# Stepwise edits to a nanobody against a Ruegeria CENP-V/GFA domain-containing protein

## Sequences and site

Target, a CENP-V/GFA domain-containing protein from Ruegeria (possibly a single domain of it): MQGHCLCGTIRYEVDPPVLSCVSCHCDSCRRQCAAPMTTYFGVRDGQWRWTGEPPKTFNSSPGVERSFCPNCGTPISFRSQAMSDVLHLYVATLEDPNQLQPTLHVAHEERLDWLKLDDDLPVCIGPDYTKVQPIS

Starting binder, a 118-residue nanobody (VHH): QVKLEESGGGLVQAGGSLRLSCAASGRSISDFVMGWFRQTPGKERELVAAITRSGSSTHYADSVKGRFTISRDNAKSTVYLQMNSLKPEDTAVYYCAAINHEEMEMYWGPGTQVTVSS

Residues were numbered sequentially along each chain, without an antibody scheme. The target site included helical Asp27 and Ser28, strand residues Ser60, Ser61, Val64, Arg66, Phe78 and Ser80, and loops bearing the acidic pair Glu109/Glu110 and the stretch from Cys124 to Ile135. The starting binder met it mainly through CDR3.

All structures and binding outcomes were predicted in silico, and none was measured. Each step was compared with the parent sequence, the best design up to that point.

## Step 1: M106Y

Binder Met106, in CDR3, lay against target Pro127. The predicted verdict on M106Y was improved binding, and the edit was carried forward. Tyr106 kept Pro127 and added target Gly126 and Tyr129. A flat ring probably covered this glycine-proline surface better than a flexible chain did.

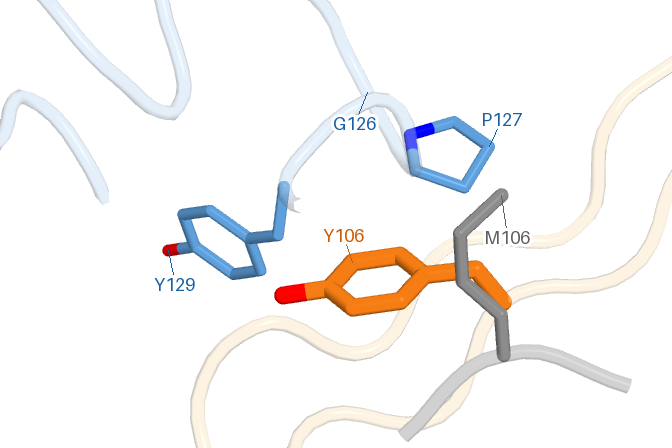
M106Y beside target Gly126, Pro127 and Tyr129, with the old side chain gray, the new one orange and target residues blue. Here and below, any dashes link polar atoms that lie close in one sampled model; only those that persist from model to model count as bonds in the text.

## Step 2: M104I

Binder Met104, in CDR3, touched target Ser80, Ala82 and Met83. The binder bearing M104I was predicted to stick less well than the parent sequence, which was retained. Ile104 touched the same residues, so its contacts did not explain the decline. Branching next to the backbone may have fitted this position poorly.

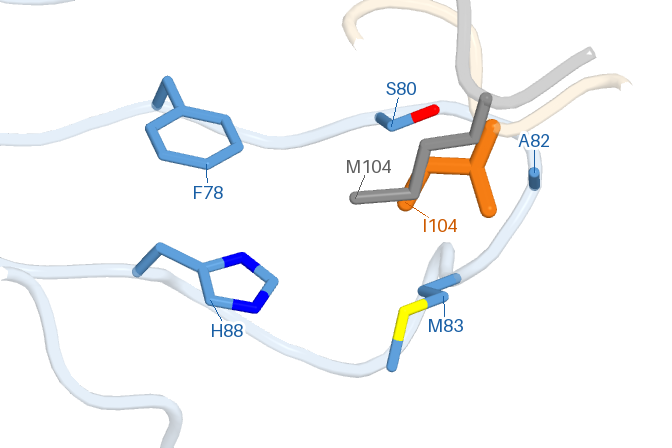
M104I with target Phe78, Ser80, Ala82, Met83 and His88.

## Step 3: Y106F

Binder Tyr106 rested on target Gly126, Pro127 and Tyr129. With Y106F, the modelled complex held about as well as before, and tyrosine was kept. Phe106 preserved these contacts, suggesting that the ring mattered more than the hydroxyl in this background.

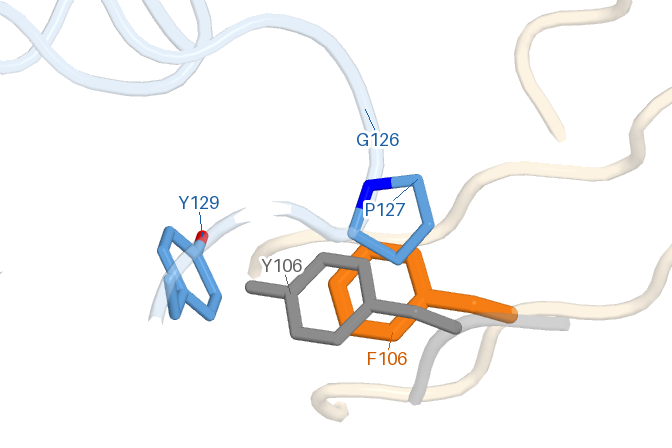
Y106F with target Gly126, Pro127 and Tyr129.

## Step 4: V33K

Binder Val33, in CDR1, contacted target Glu110. As a result of V33K, predicted affinity fell sharply, and the edit was dropped. No reliable binding mode emerged. Although lysine complements glutamate in charge, its long side chain may have lacked room where a compact valine had fitted.

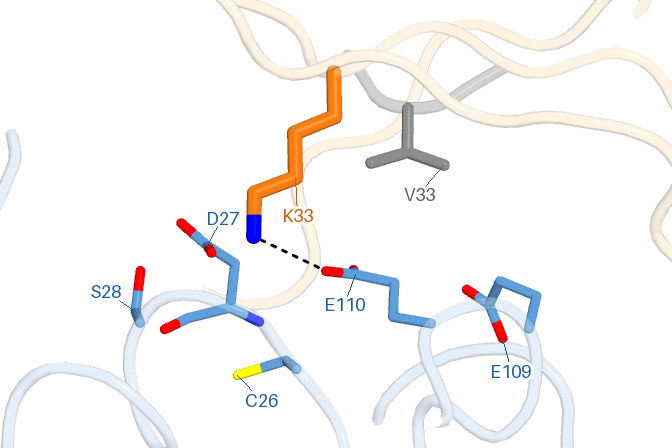
V33K near target Cys26, Asp27, Ser28, Glu109 and Glu110.

## Step 5: H59Y/M104H

Binder His59, in CDR2, touched target Glu109 and hydrogen-bonded to Asp113, while binder Met104 met target Ser80, Ala82 and Met83. With H59Y/M104H, the binder was expected to bind far less avidly, and both edits were discarded. Its placement was too uncertain to assign contacts. Tyrosine may have disrupted the bond to Asp113, or polar histidine may have suited the methionine's surroundings poorly, but the effects could not be separated.

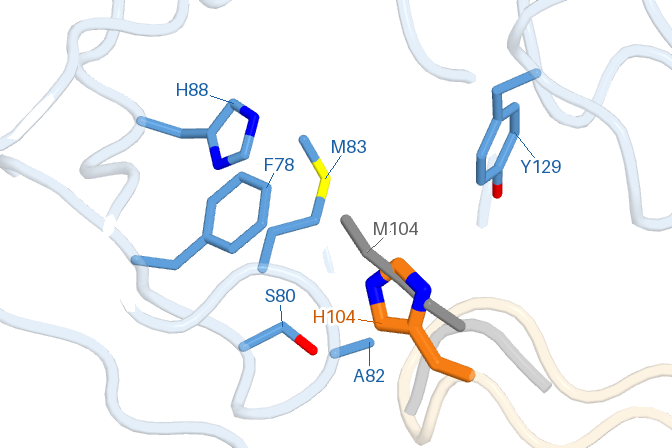
M104H with target Phe78, Ser80, Ala82, Met83, His88 and Tyr129.

## Step 6: I99Q

Binder Ile99, in CDR3, lay against target Gly126 and Pro127. The computed verdict on I99Q was reduced binding, so isoleucine stayed. Gln99 kept only Pro127, and target Ile125 lost contact with binder Phe37 while gaining binder His59. A polar amide was probably a poorer partner for this nonpolar patch.

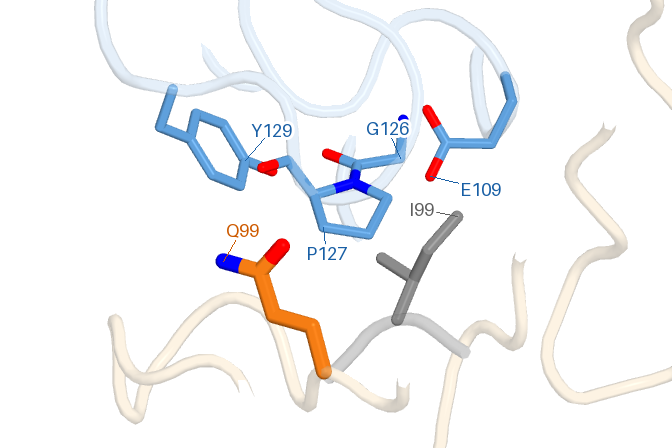
I99Q with target Glu109, Gly126, Pro127 and Tyr129.

## Step 7: H101T/M104V

Binder His101, in CDR3, touched target Cys26, Ala107 and Gly126 and hydrogen-bonded to Glu109 and Tyr129. Binder Met104 still met target Ser80, Ala82 and Met83. The binder bearing H101T/M104V was predicted to stick less well than the parent sequence and was set aside. It could not be placed with confidence. Both new side chains were short and β-branched and may have fallen short of their partners, although neither was tested alone.

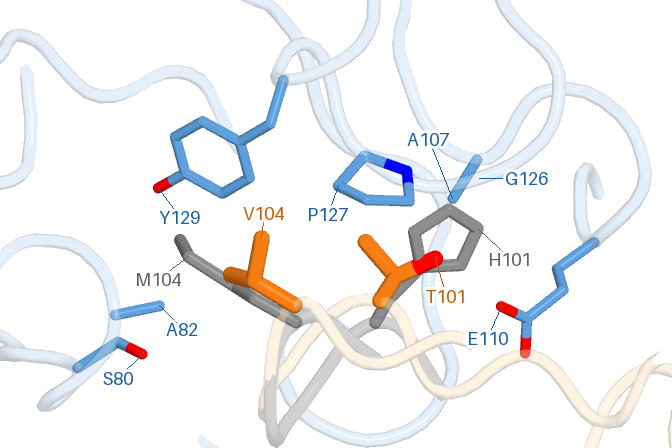
H101T/M104V with target Ser80, Ala82, Ala107, Glu110, Gly126, Pro127 and Tyr129.

## Step 8: H59R

Binder His59 contacted target Glu109 and formed a hydrogen bond with Asp113. Owing to H59R, the modelled complex weakened, and histidine was retained. Arg59 only grazed target His108, Glu109, Arg111, Ile125 and Ile135, and the bond to Asp113 disappeared. Binder Phe37, Ala50 and Glu102 also lost contacts. Arginine formed no salt bridge and, like tyrosine, may have been too large here.

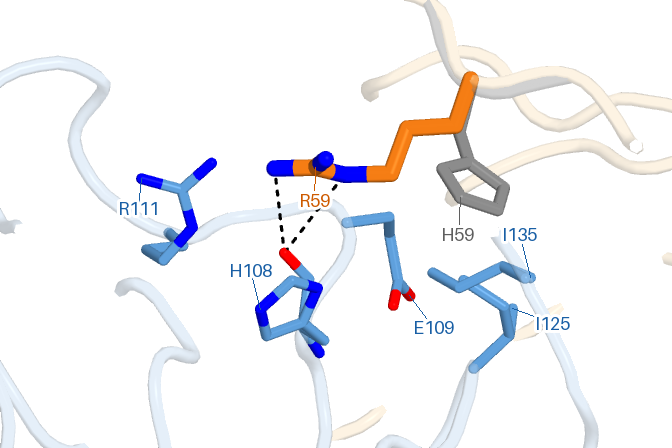
H59R with target His108, Glu109, Arg111, Ile125 and Ile135, the old binder superimposed on the new pose.

## Step 9: H101N/M104L

Binder His101 lay among target Cys26, Ala107 and Gly126, with hydrogen bonds to Glu109 and Tyr129, and binder Met104 touched target Ser80, Ala82 and Met83. As a result of H101N/M104L, predicted affinity increased, and both edits entered the parent sequence.

Asn101 kept Cys26 and Ala107 and hydrogen-bonded to both Glu109 and Glu110. Leu104 kept Ser80 and Met83, gave up Ala82 and reached target Phe78 and Pro127. Binder Arg53 also gained a salt bridge with target Glu110. A neutral hydrogen-bond donor plausibly suited the acidic pair, and leucine offered nonpolar bulk without β-branching, but neither edit could be credited alone.

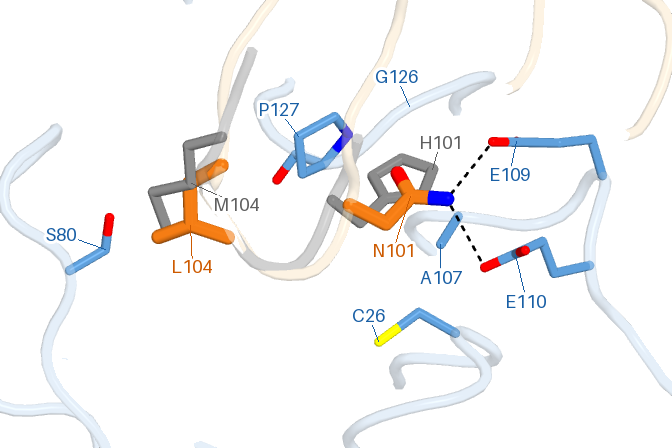
H101N/M104L with target Cys26, Ser80, Ala107, Glu109, Glu110, Gly126 and Pro127.

## Step 10: Y106H

Binder Tyr106 now hydrogen-bonded to the backbone of target Ile125 and Asp128 and touched Gly126, Pro127, Asp128, Lys131 and Val132. With Y106H, the binder was expected to bind much less avidly, and the edit was rejected. His106 retained only Pro127, and binder Phe37 lost target Val132. The smaller, more polar ring apparently could not span the loop, whereas phenylalanine had sufficed in the earlier background.

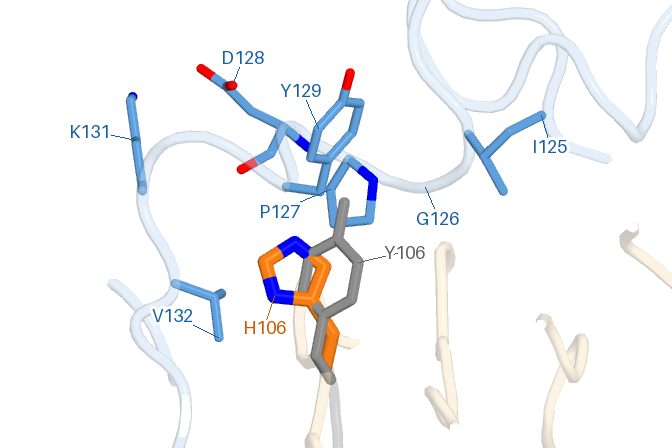
Y106H with target Ile125, Gly126, Pro127, Asp128, Tyr129, Lys131 and Val132.

## Step 11: E102V

Binder Glu102, in CDR3, formed a salt bridge with target Arg66, hydrogen-bonded to Ser60 and Ser61, and touched Ser28 and Val64. The predicted verdict on E102V was greatly reduced binding, and glutamate stayed. No dependable arrangement of the complex was obtained. Valine offers neither charge nor side-chain hydrogen bonding, so it probably left this polar cluster without a partner.

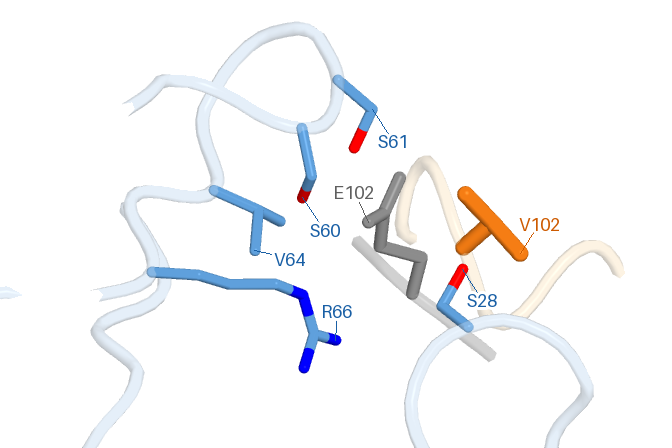
E102V with target Ser28, Ser60, Ser61, Val64 and Arg66.

## Step 12: E102Q

Binder Glu102 again began paired with target Arg66, Ser60 and Ser61. The binder bearing E102Q was predicted to stick less well than the parent sequence and was not kept. Gln102 made only a backbone hydrogen bond with Ser61. Binder Arg53 lost its salt bridge to target Glu110, and binder Glu103 its bond to target Ser80. Because glutamine nearly matches glutamate in shape, the result pointed to a need for the negative charge.

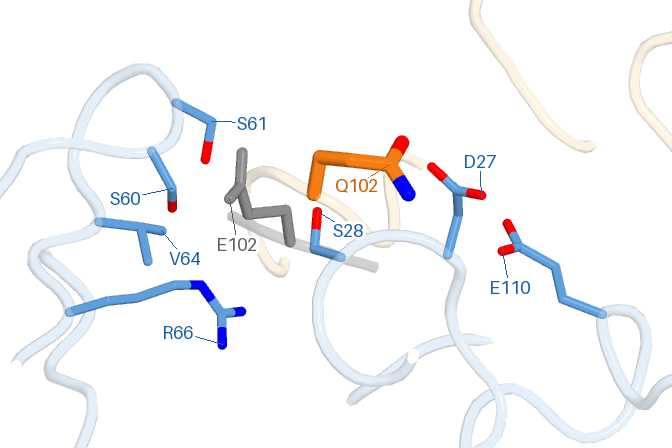
E102Q with target Asp27, Ser28, Ser60, Ser61, Val64, Arg66 and Glu110.

## Step 13: R53K/N101D

Binder Arg53, in CDR2, formed salt bridges with target Asp27 and Glu110. Binder Asn101 touched target Cys26 and Ala107 and hydrogen-bonded to Glu109 and Glu110. Owing to R53K/N101D, the modelled complex weakened, and neither edit was adopted. Lys53 made no lasting contact. Asp101 touched target Ala107, Glu110 and Gly126 but placed a negative charge beside both glutamates. The lost salt bridges, the repulsion or both could have been responsible.

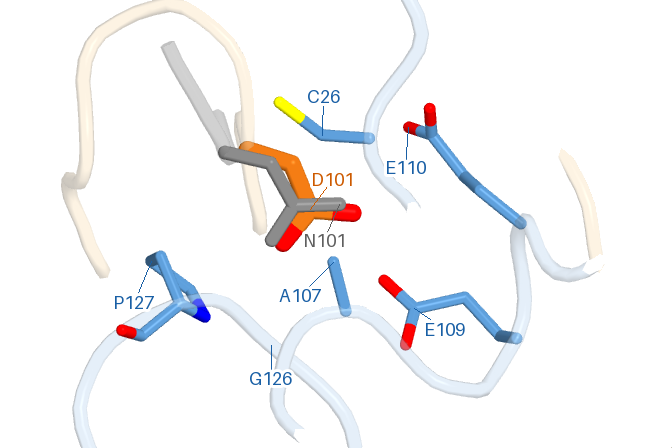
N101D with target Cys26, Ala107, Glu109, Glu110, Gly126 and Pro127.

## Step 14: E103Y

Binder Glu103, in CDR3, made a backbone hydrogen bond with target Ser80. As a result of E103Y, predicted affinity decreased, and glutamate was retained. Tyr103 preserved that bond and added contacts with target Gly63, Val64, Gln81 and Ala82. The contacts did not explain the decline, and broader contact was evidently no guarantee of a better prediction.

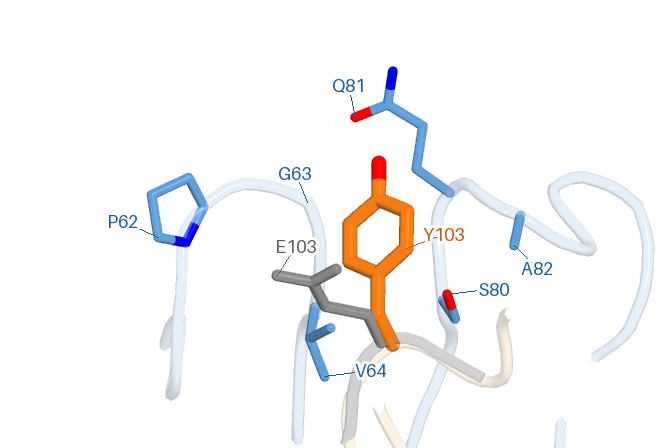
E103Y with target Pro62, Gly63, Val64, Ser80, Gln81 and Ala82.

## Step 15: N100S

Binder Asn100, in CDR3, made only marginal contact with target Pro127. With N100S, the binder was expected to bind more avidly, and the edit was kept. Ser100 was equally peripheral, but binder Glu102 shifted its close contact from target Ser60 to Ser61 and gained a hydrogen bond to the Ser61 backbone. Similar bonds had appeared in unimproved variants, so the cause remained uncertain, though an indirect effect on loop shape was plausible.

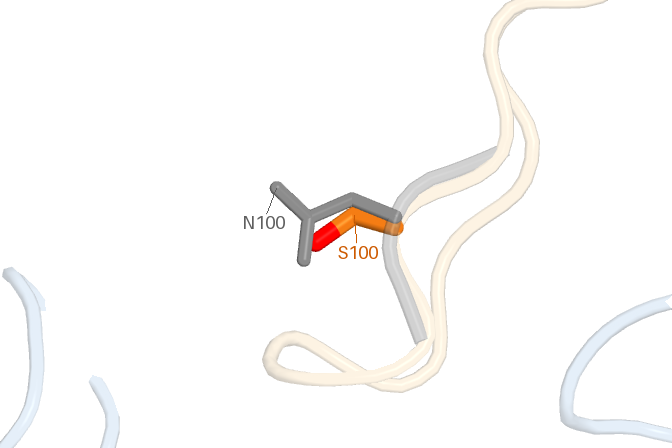
N100S, with no target residue close enough to be drawn.

## Final design

The best design carried N100S/H101N/M104L/Y106 in CDR3, the tyrosine having come from M106Y. It was predicted to bind far better than the starting nanobody, with moderate confidence in the modelled interface.

Final sequence: QVKLEESGGGLVQAGGSLRLSCAASGRSISDFVMGWFRQTPGKERELVAAITRSGSSTHYADSVKGRFTISRDNAKSTVYLQMNSLKPEDTAVYYCAAISNEELEYYWGPGTQVTVSS

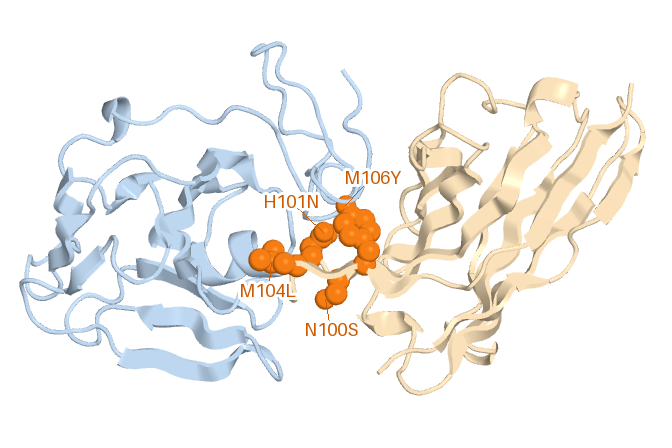
The final complex, with the target pale blue, the binder pale orange and side chains that differ from the start as orange spheres.

## What the target wants from a binder

The predictions favored an interface carried by CDR3. Binder position 102 needed glutamate, facing target Arg66 and the nearby serines. Position 106 needed a large aromatic ring over target Gly126 and Pro127, with nonpolar isoleucine at 99 meeting the same patch. Asparagine at 101, bonded to target Glu109 and Glu110, and leucine at 104, against target Phe78 and Pro127, were favored as a pair. Serine was preferred at 100, and the best design retained binder Val33, Arg53, His59 and Glu103.

The predictions disfavored lysine at 33, arginine at 59, glutamine at 99, neutral residues at 102, tyrosine at 103, isoleucine at 104 and histidine at 106. Aspartate at 101 also looked unsuitable, although it was tested only with R53K. Despite the site's acidic residues, adding long, positively charged side chains did not help predicted binding at either position tried.